The surface we are looking at belongs to a bacterial 2Fe-2S iron-sulfur cluster binding domain-containing protein. Our binder, a nanobody, covers a patch made of several strands, a short helix and the neighbouring loops, where hydrophobic side chains lie among charged ones.

Here is the target: MTRISYVDAAGDAREVDVRPGLSIADGALFNGVKGIEADCGGCCACATCHVWFDPEWYRRLPPVEELEELMLDHAVDRRETSRLSCQLRVDDALEGLVVHVPQRQYL

And here is the starting nanobody: QLQLVESGGGLVQAGGSLRLSCTASGSVYKQGWFRQGPGKEREFVASIFVKFGITFYVDSVKGRFTISRDNAKNTLYLQMNSLKSEDTAVYYCAAIVDPAELEYTHWGKGTRVTVSS

A model of the two together, with the target as the first chain:
């Protein structure tokens, strides 16, 4: 199990244990974390699993693939450290990861 | 305006220990330590979320450095053990005040740490 903290826009954190192999979006959905939707079921056809990362963590993440980059153009409130959480698989390297949940996924 | 004042730097022998302090003049959401060695870019060392106590360390200092806070004194610490010559740097305290911010917005002036062989 990998420990991940989801932090909302008010600055409140929810710590969950996520089974390796699941996505960061799965971790949020399975544990009732609000603010991450994944309307397309994680197939990278939407941007409703949009999250932000701390800069120090962002550099450690796998590179953004072409399809994810295209879909990030549709993310609401996109920032420099934006990723689609459904495209990020949990493993031991992510122990203690902090995921920032945007205030909104829709306009 | 939030002010951050570092202290505790100095000269120490390799294998020795130092404890850095950083006192903040107001409320902070997240704090971190950064360092800049001779001829190098400033690099991240460690961070802590004030409310949650969640910490993160760069790989090169894991197991040797410990970040912590005394919330009553609004003071951030970096306990540095098993110091190596490559730890020689100016160490900077940094803070984020607003939870909506992802980049550190406030910086101290730094405190110098020199590790001699």
């Amino acid at each position: 199990m990998t420990r991940i903290s989801y932090v909302d826009a008010a600055g409140d954190a929810r710590e969950v244990d996520v089974r390796p192999g699941l996505s960061i979006a799965d971790g949020a959905l399975f544990n009732g974390v609000k603010g991450i939707e994944a309307d397309c079921g994680g197939c990278c056809a939407c941007a409703t699993c949009h999250v932000w990362f701390d800069p120090e963590w962002y550099r450690r993440l796998p590179p953004v693939e072409e399809l994810e980059e295209l879909m990030l153009d549709h993310a609401v409130d996109r920032r420099e450290t934006s990723r689609l959480s459904c495209q990020l698989r949990v493993d031991d390297a992510l122990e203690g990861l902090v995921v920032h949940v945007p205030q909104r996924q829709y306009l | 305006q939030l002010q951050l004042v570092e202290s505790g730097g100095g000269l120490v022998q390799a294998g020795g220990s130092l404890r850095l302090s950083c006192t903040a003049s107001g409320s902070v959401y997240k704090q971190g330590w950064f360092r800049q060695g001779p001829g190098k870019e400033r690099e991240f060392v460690a961070s802590i979320f004030v409310k949650f106590g969640i910490t993160f360390y760069v790989d090169s200092v894991k197991g040797r450095f410990t970040i912590s806070r005394d919330n009553a004194k609004n003071t951030l610490y970096l306990q540095m053990n098993s110091l190596k010559s490559e730890d020689t740097a100016v160490y900077y305290c940094a803070a984020i005040v607003d939870p909506a911010e992802l980049e550190y917005t406030h910086w101290g002036k730094g405190t110098r740490v020199t590790v001699s062989s």

Numbering runs sequentially along each chain, with no antibody scheme. Nothing here is measured: the complexes are predicted, and each effect on binding is computed from them. We will go through a ranked series of variants, each made from the best design so far and compared with it.

## Step 1: E103W

We begin with E103W, and the result is a large predicted loss. The binder's Glu103 rests against Pro55 in the target's helix, but with tryptophan there, the nanobody cannot be placed reliably. The big ring may be hard to accommodate, though a single substitution cannot separate added bulk from lost charge.

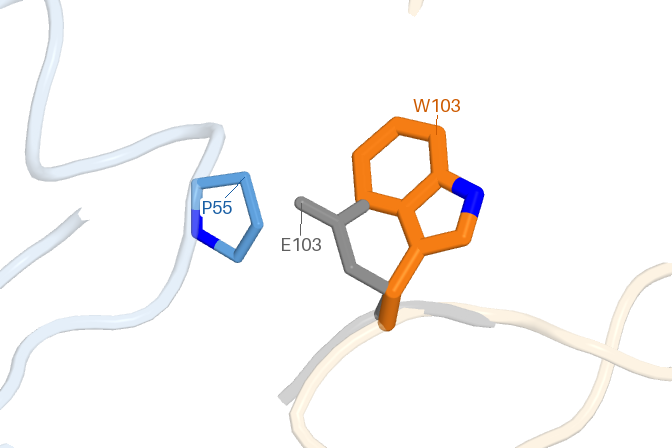
E103W is laid onto the earlier design's pose beside target Pro55, with the old side chain gray, the new one orange and the target residue blue. These views use one predicted model apiece and draw its polar contacts as dashes; the discussion ignores those that don't recur across predictions.

## Step 2: A100D

A100D is predicted to weaken binding severely. The binder's Ala100 hydrogen bonds through the backbone to Arg79 in a target loop. You might expect an aspartate to suit a nearby arginine, yet no convincing complex emerges. Perhaps a carboxylate here would shed water without finding a well-placed partner.

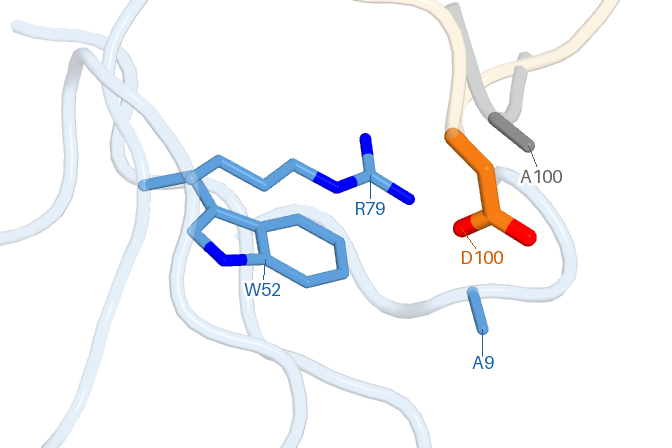
A100D is shown with target Ala9, Trp52 and Arg79.

## Step 3: F49Y

With F49Y, predicted binding is improved. The binder's Phe49 lies against Val98 and His100 on a target strand. Tyrosine keeps the Val98 contact and makes hydrogen bonds to target Asp54 and His100, so its hydroxyl probably satisfies polar groups that the bare ring could not. The binder's Tyr29 and Pro99 also come into contact with target Gly11. We carry F49Y forward.

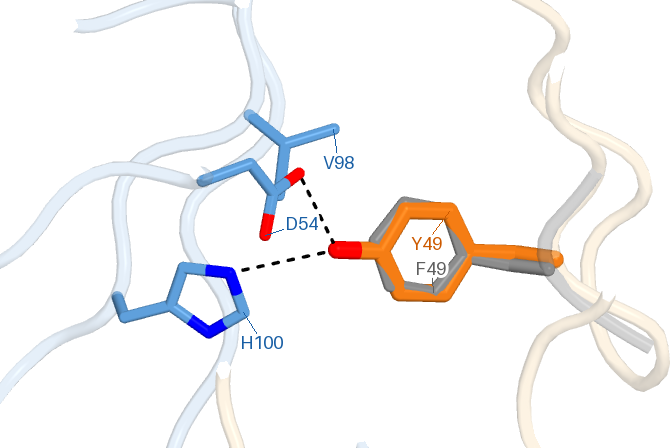
F49Y appears beside target Asp54, Val98 and His100.

## Step 4: K30N

K30N makes the nanobody far less likely to bind, by the model. The binder's Lys30 forms salt bridges with target Asp54 and Glu56, whereas the asparagine variant finds no dependable position on the target. Asparagine is shorter and neutral, so it presumably lacks the reach and charge this acidic pair calls for.

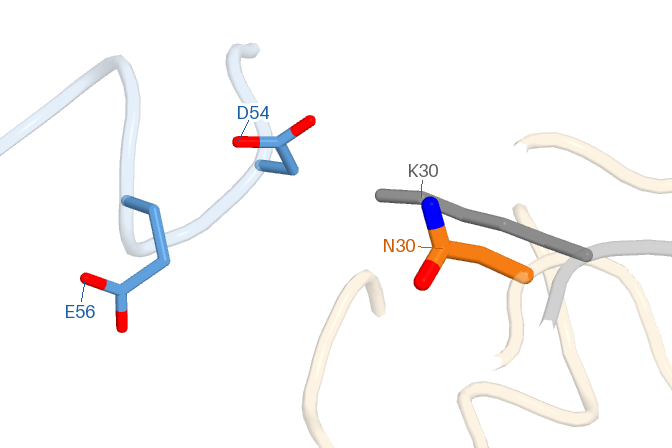
K30N is drawn with target Asp54 and Glu56.

## Step 5: E101D

E101D brings a predicted gain. The binder's Glu101 has no consistent partner on the target, and the shorter aspartate only grazes target Arg79. Elsewhere, the binder's Phe52 loses a contact with target Val7. These contacts do not really explain the gain, but Asp101 joins Tyr49 in the best design so far.

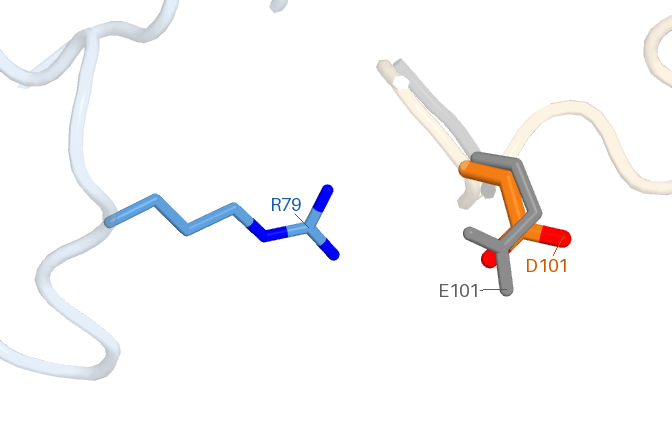
E101D is shown near target Arg79.

## Step 6: A100E

A100E is predicted to destabilize the complex greatly. Alanine allows the backbone hydrogen bond to target Arg79, while glutamate leaves the whole binding arrangement uncertain. A longer reach does not rescue an acid here, which suggests that negative charge is the trouble.

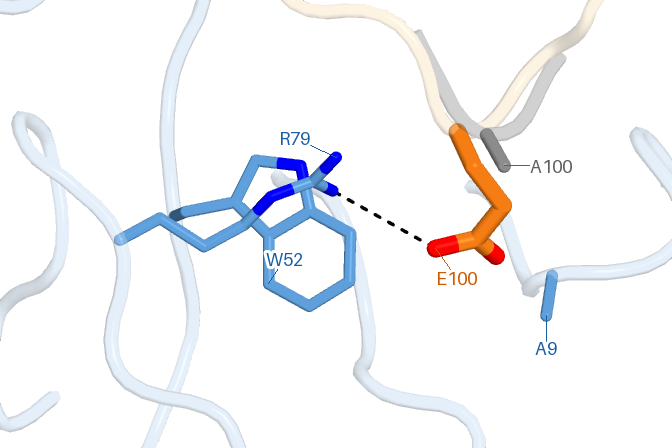
A100E appears among target Ala9, Trp52 and Arg79.

## Step 7: P99K

With P99K, predicted binding is reduced. The binder's Pro99 sits against target Ala10 and Gly11, and lysine keeps both contacts and reaches Ala9 as well. Meanwhile, binder Tyr49 settles against target His100, and binder Tyr29 stops nestling against target Gly11. Proline's rigid ring may help shape the binder's loop, which could matter more than the extra reach. We keep proline.

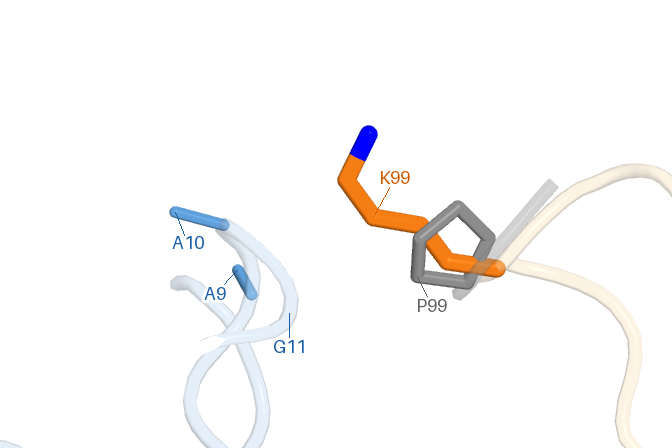
P99K is drawn alongside target Ala9, Ala10 and Gly11.

## Step 8: L102E

L102E gives a large predicted loss. The binder's Leu102 is tucked against target Trp52, Arg79 and His100, and with glutamate the model cannot settle on a complex. The likely cost is trading a hydrophobic contact with the tryptophan for a charge that prefers water.

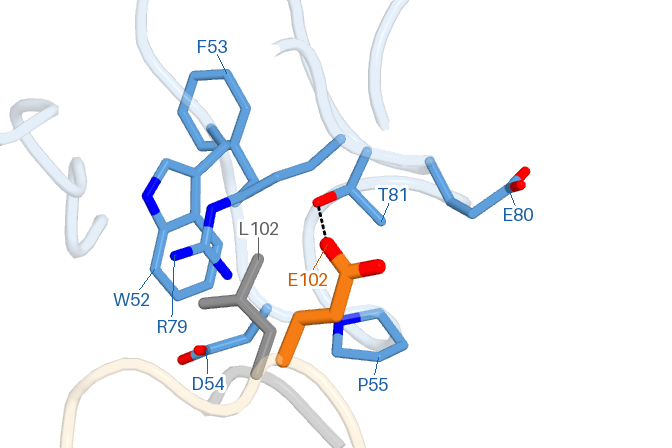
L102E is shown with nearby target residues, including Trp52, Asp54, Arg79 and Glu80.

## Step 9: Y49N

Y49N sharply reduces predicted binding. The binder's Tyr49 hydrogen bonds to target Asp54 and His100 while covering Val98, and the asparagine variant has no trustworthy placement. Asparagine can form hydrogen bonds too, but it is probably too short to span these partners, and it offers little hydrophobic surface.

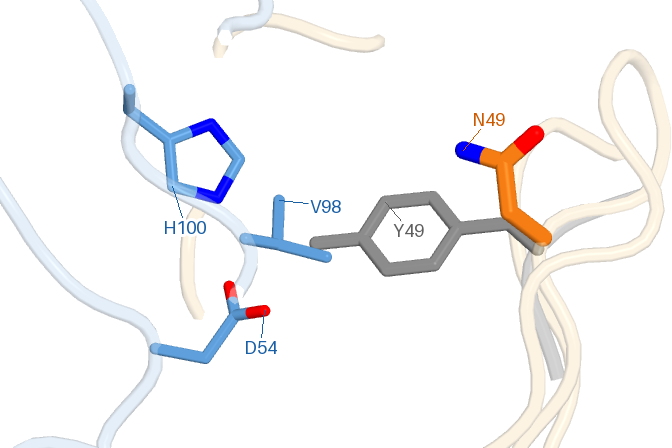
Y49N appears with target Asp54, Val98 and His100.

## Step 10: L102F

By the model, L102F leaves the nanobody much less likely to bind. Leucine's fit against target Trp52, Arg79 and His100 gives way to a poorly defined complex. Since phenylalanine is also hydrophobic, the site seems to care about shape, and a flat ring is a poor copy of a branched chain.

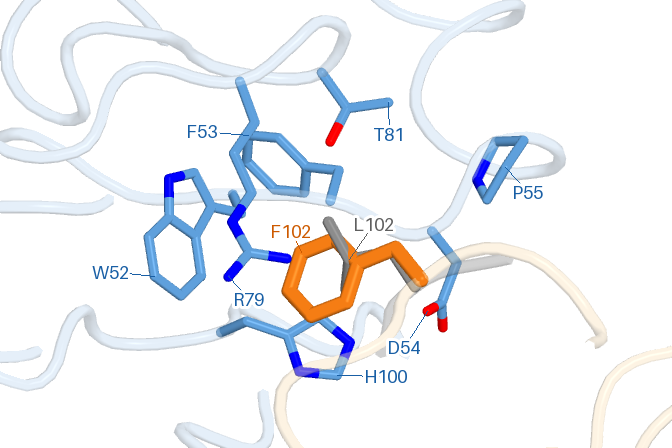
L102F is drawn among target residues including Trp52, Pro55, Arg79 and His100.

## Step 11: L102W

L102W is also predicted to weaken binding greatly. With tryptophan replacing the leucine beside target Trp52, there is again no reliable arrangement to inspect. That fits the idea of limited room, and the binder keeps Leu102.

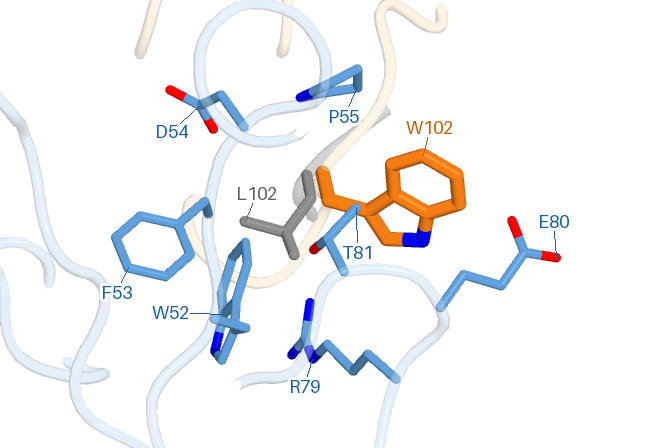
L102W is shown amid target residues including Trp52, Pro55, Arg79 and Thr81.

## Step 12: Y29F

Y29F is predicted to strengthen binding. The binder's Tyr29 leans on target Gly11 and hydrogen bonds to its backbone. Phenylalanine gives up that bond but stays against the glycine, whose lack of a side chain lets a ring come close. Perhaps the bond did not repay the cost of taking the hydroxyl out of water. A close approach of like charges, binder Glu103 and target Glu80, also disappears in this prediction. We carry Phe29 forward.

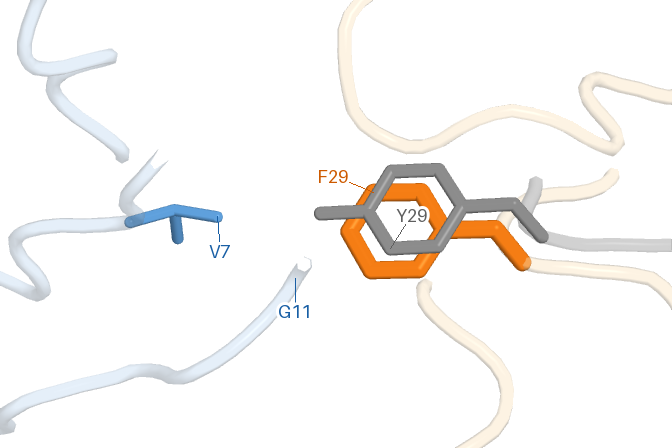
Y29F appears next to target Val7 and Gly11.

## Step 13: I54V

I54V yields a predicted gain. The binder's Ile54 touches target Val98, and so does valine, which is one carbon smaller. Both suit a hydrophobic spot on a strand, and the contacts do not tell us why the smaller one is preferred. Val54 becomes part of the best design so far.

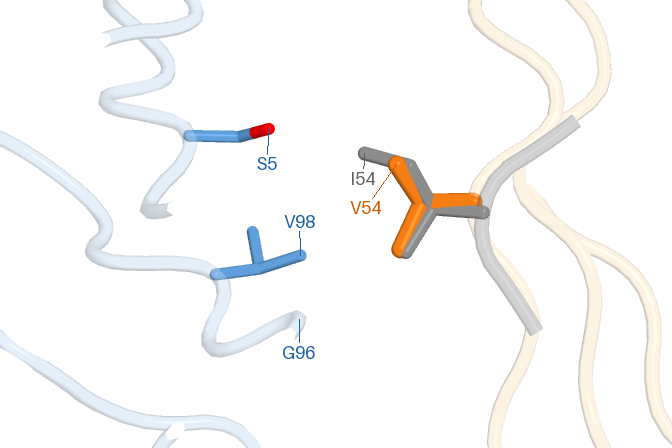
I54V is drawn with target Ser5, Gly96 and Val98.

## Step 14: F56I

F56I is predicted to destabilize the complex. The binder's Phe56 spreads across target Glu56, Trp57 and Arg60, while isoleucine reaches only the first two. The binder's Tyr57 gains a backbone hydrogen bond to Arg60, but that apparently does not make up for the broad face of the ring. Phenylalanine stays.

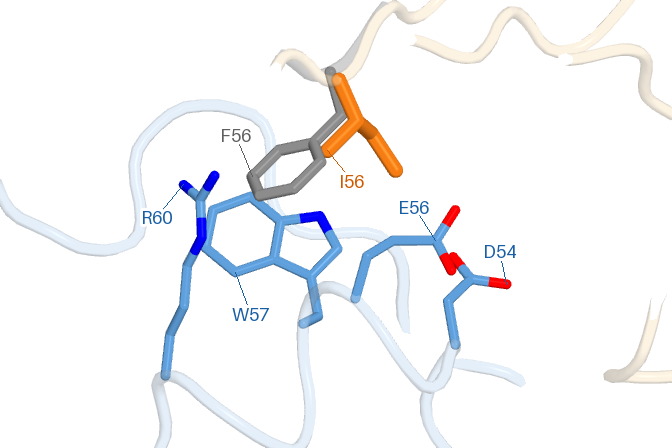
F56I is shown beside target Asp54, Glu56, Trp57 and Arg60.

## Step 15: F56Y

With F56Y, predicted binding is essentially unchanged. Tyrosine preserves the ring's contacts with target Glu56, Trp57 and Arg60, and adds a hydrogen bond to that arginine. The ring therefore seems to do the work, and the new bond may simply replace one with water. The best design so far retains Phe56.

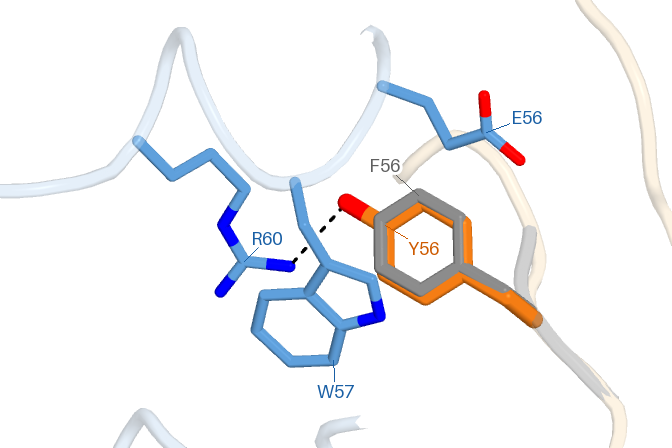
F56Y appears with target Glu56, Trp57 and Arg60.

## Step 16: A100L

A100L produces no clear predicted gain or loss. Leucine keeps the backbone hydrogen bond to target Arg79 and adds contacts with target Ala9 and Gln103. There is evidently room for a larger side chain, which points to charge as the problem with aspartate and glutamate. We stay with alanine.

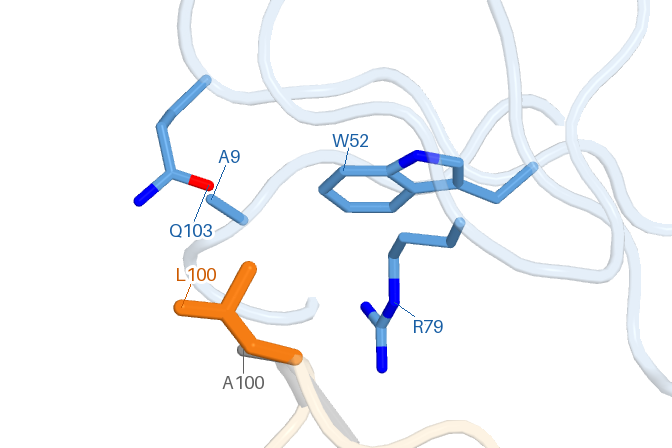
A100L is drawn among target Ala9, Trp52, Arg79 and Gln103.

## Step 17: Y49L

Y49L causes a large predicted loss. Leucine still touches target Val98, but it loses tyrosine's hydrogen bond to Asp54 and all contact with His100. The neighbours shift too: binder Val54 leaves target Val98, binder Phe52 trades target Val7 for Gly11 and Asp12, and binder Phe29 picks up Val7. Taken with phenylalanine and asparagine, this suggests that position 49 needs both a long ring and a polar tip.

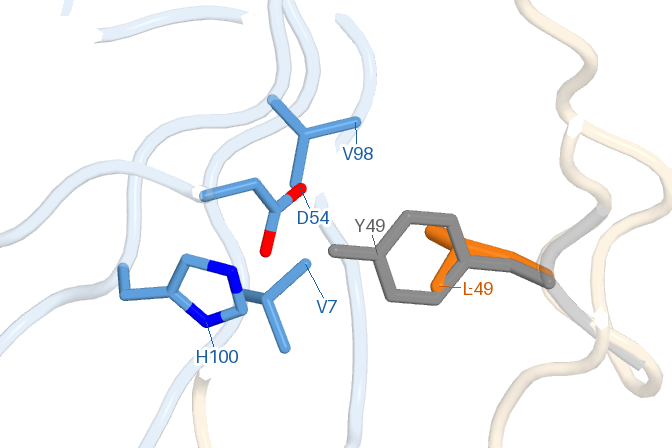
Y49L is shown with target Val7, Asp54, Val98 and His100.

## Step 18: L102Y

Predicted binding is greatly reduced by L102Y. Tyrosine remains against target Trp52, but exchanges leucine's contacts with Arg79 and His100 for Pro55, Glu80 and Thr81, including a hydrogen bond to Glu80. The ring apparently cannot sit where leucine does, and its new partners do not compensate.

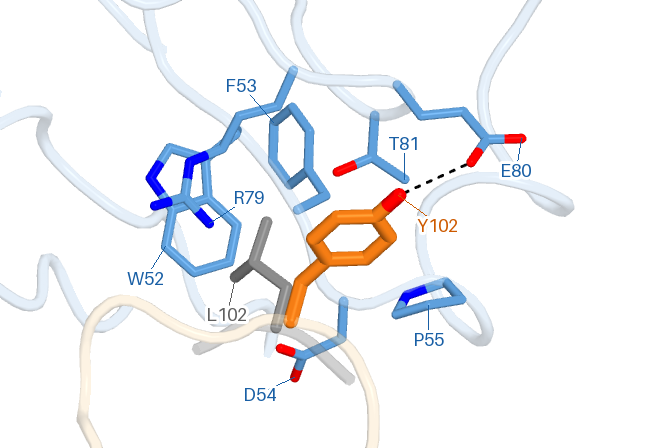
L102Y appears among target residues including Trp52, Pro55, Glu80 and Thr81.

## Step 19: F52H

F52H makes binding far less likely, by the model. The binder's Phe52 covers Val7 and Ala13 on the target's strands, whereas histidine holds only Ala13. A smaller, more polar ring is probably a poor match for these hydrophobic side chains, so we keep phenylalanine.

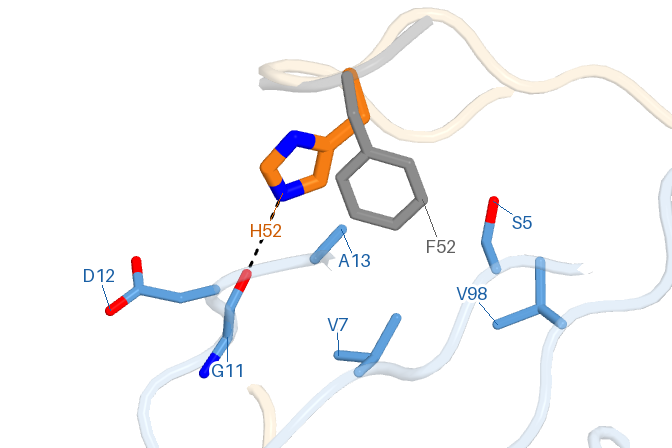
F52H is drawn with target residues including Val7, Asp12 and Ala13.

## The best design and what the target wants

The best design overall carries Y29F/F49Y/I54V/E101D. Its predicted binding is greatly improved over the start, and its interface is modelled with confidence.

Here is its sequence: QLQLVESGGGLVQAGGSLRLSCTASGSVFKQGWFRQGPGKEREFVASIYVKFGVTFYVDSVKGRFTISRDNAKNTLYLQMNSLKSEDTAVYYCAAIVDPADLEYTHWGKGTRVTVSS

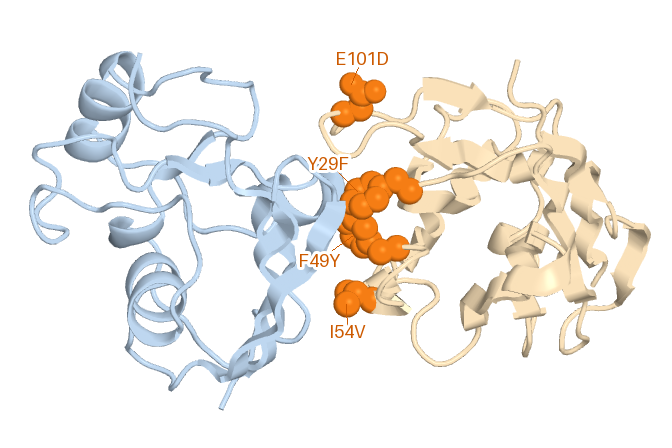
The whole final complex shows the target in pale blue and the binder in pale orange, with side chains that differ from the start as orange spheres.

So what does this target want? Along its strands, the predictions favor hydrophobic cover: binder Phe29 against target Gly11, binder Phe52 over target Val7 and Ala13, and binder Val54 on target Val98. At binder position 49 they favor tyrosine, which covers Val98 while hydrogen bonding to target Asp54 and His100. At position 102 they favor leucine, fitted against target Trp52, Arg79 and His100.

Around the target's helix, the predictions favor a long, positive side chain, binder Lys30, facing target Asp54 and Glu56. They also favor phenylalanine or tyrosine at binder position 56, reaching across to target Arg60. The modelled interface includes salt bridges from binder Lys51 to target Asp12 and from binder Asp59 to target Arg60, although no step tests them. In the binder's loop, the preferences are proline at 99, alanine or leucine at 100, and aspartate over glutamate at 101.

In the binder, the predictions argue against acids at 100 or 102, aromatic rings at 102, histidine at 52, and shorter replacements for Lys30 or Tyr49. They also disfavor tryptophan at 103, even though the retained glutamate lies near the like-charged target Glu80 in the final model. An added hydrogen bond or contact is not enough on its own: what the predictions favor is a side chain whose shape and polarity both match the spot it covers.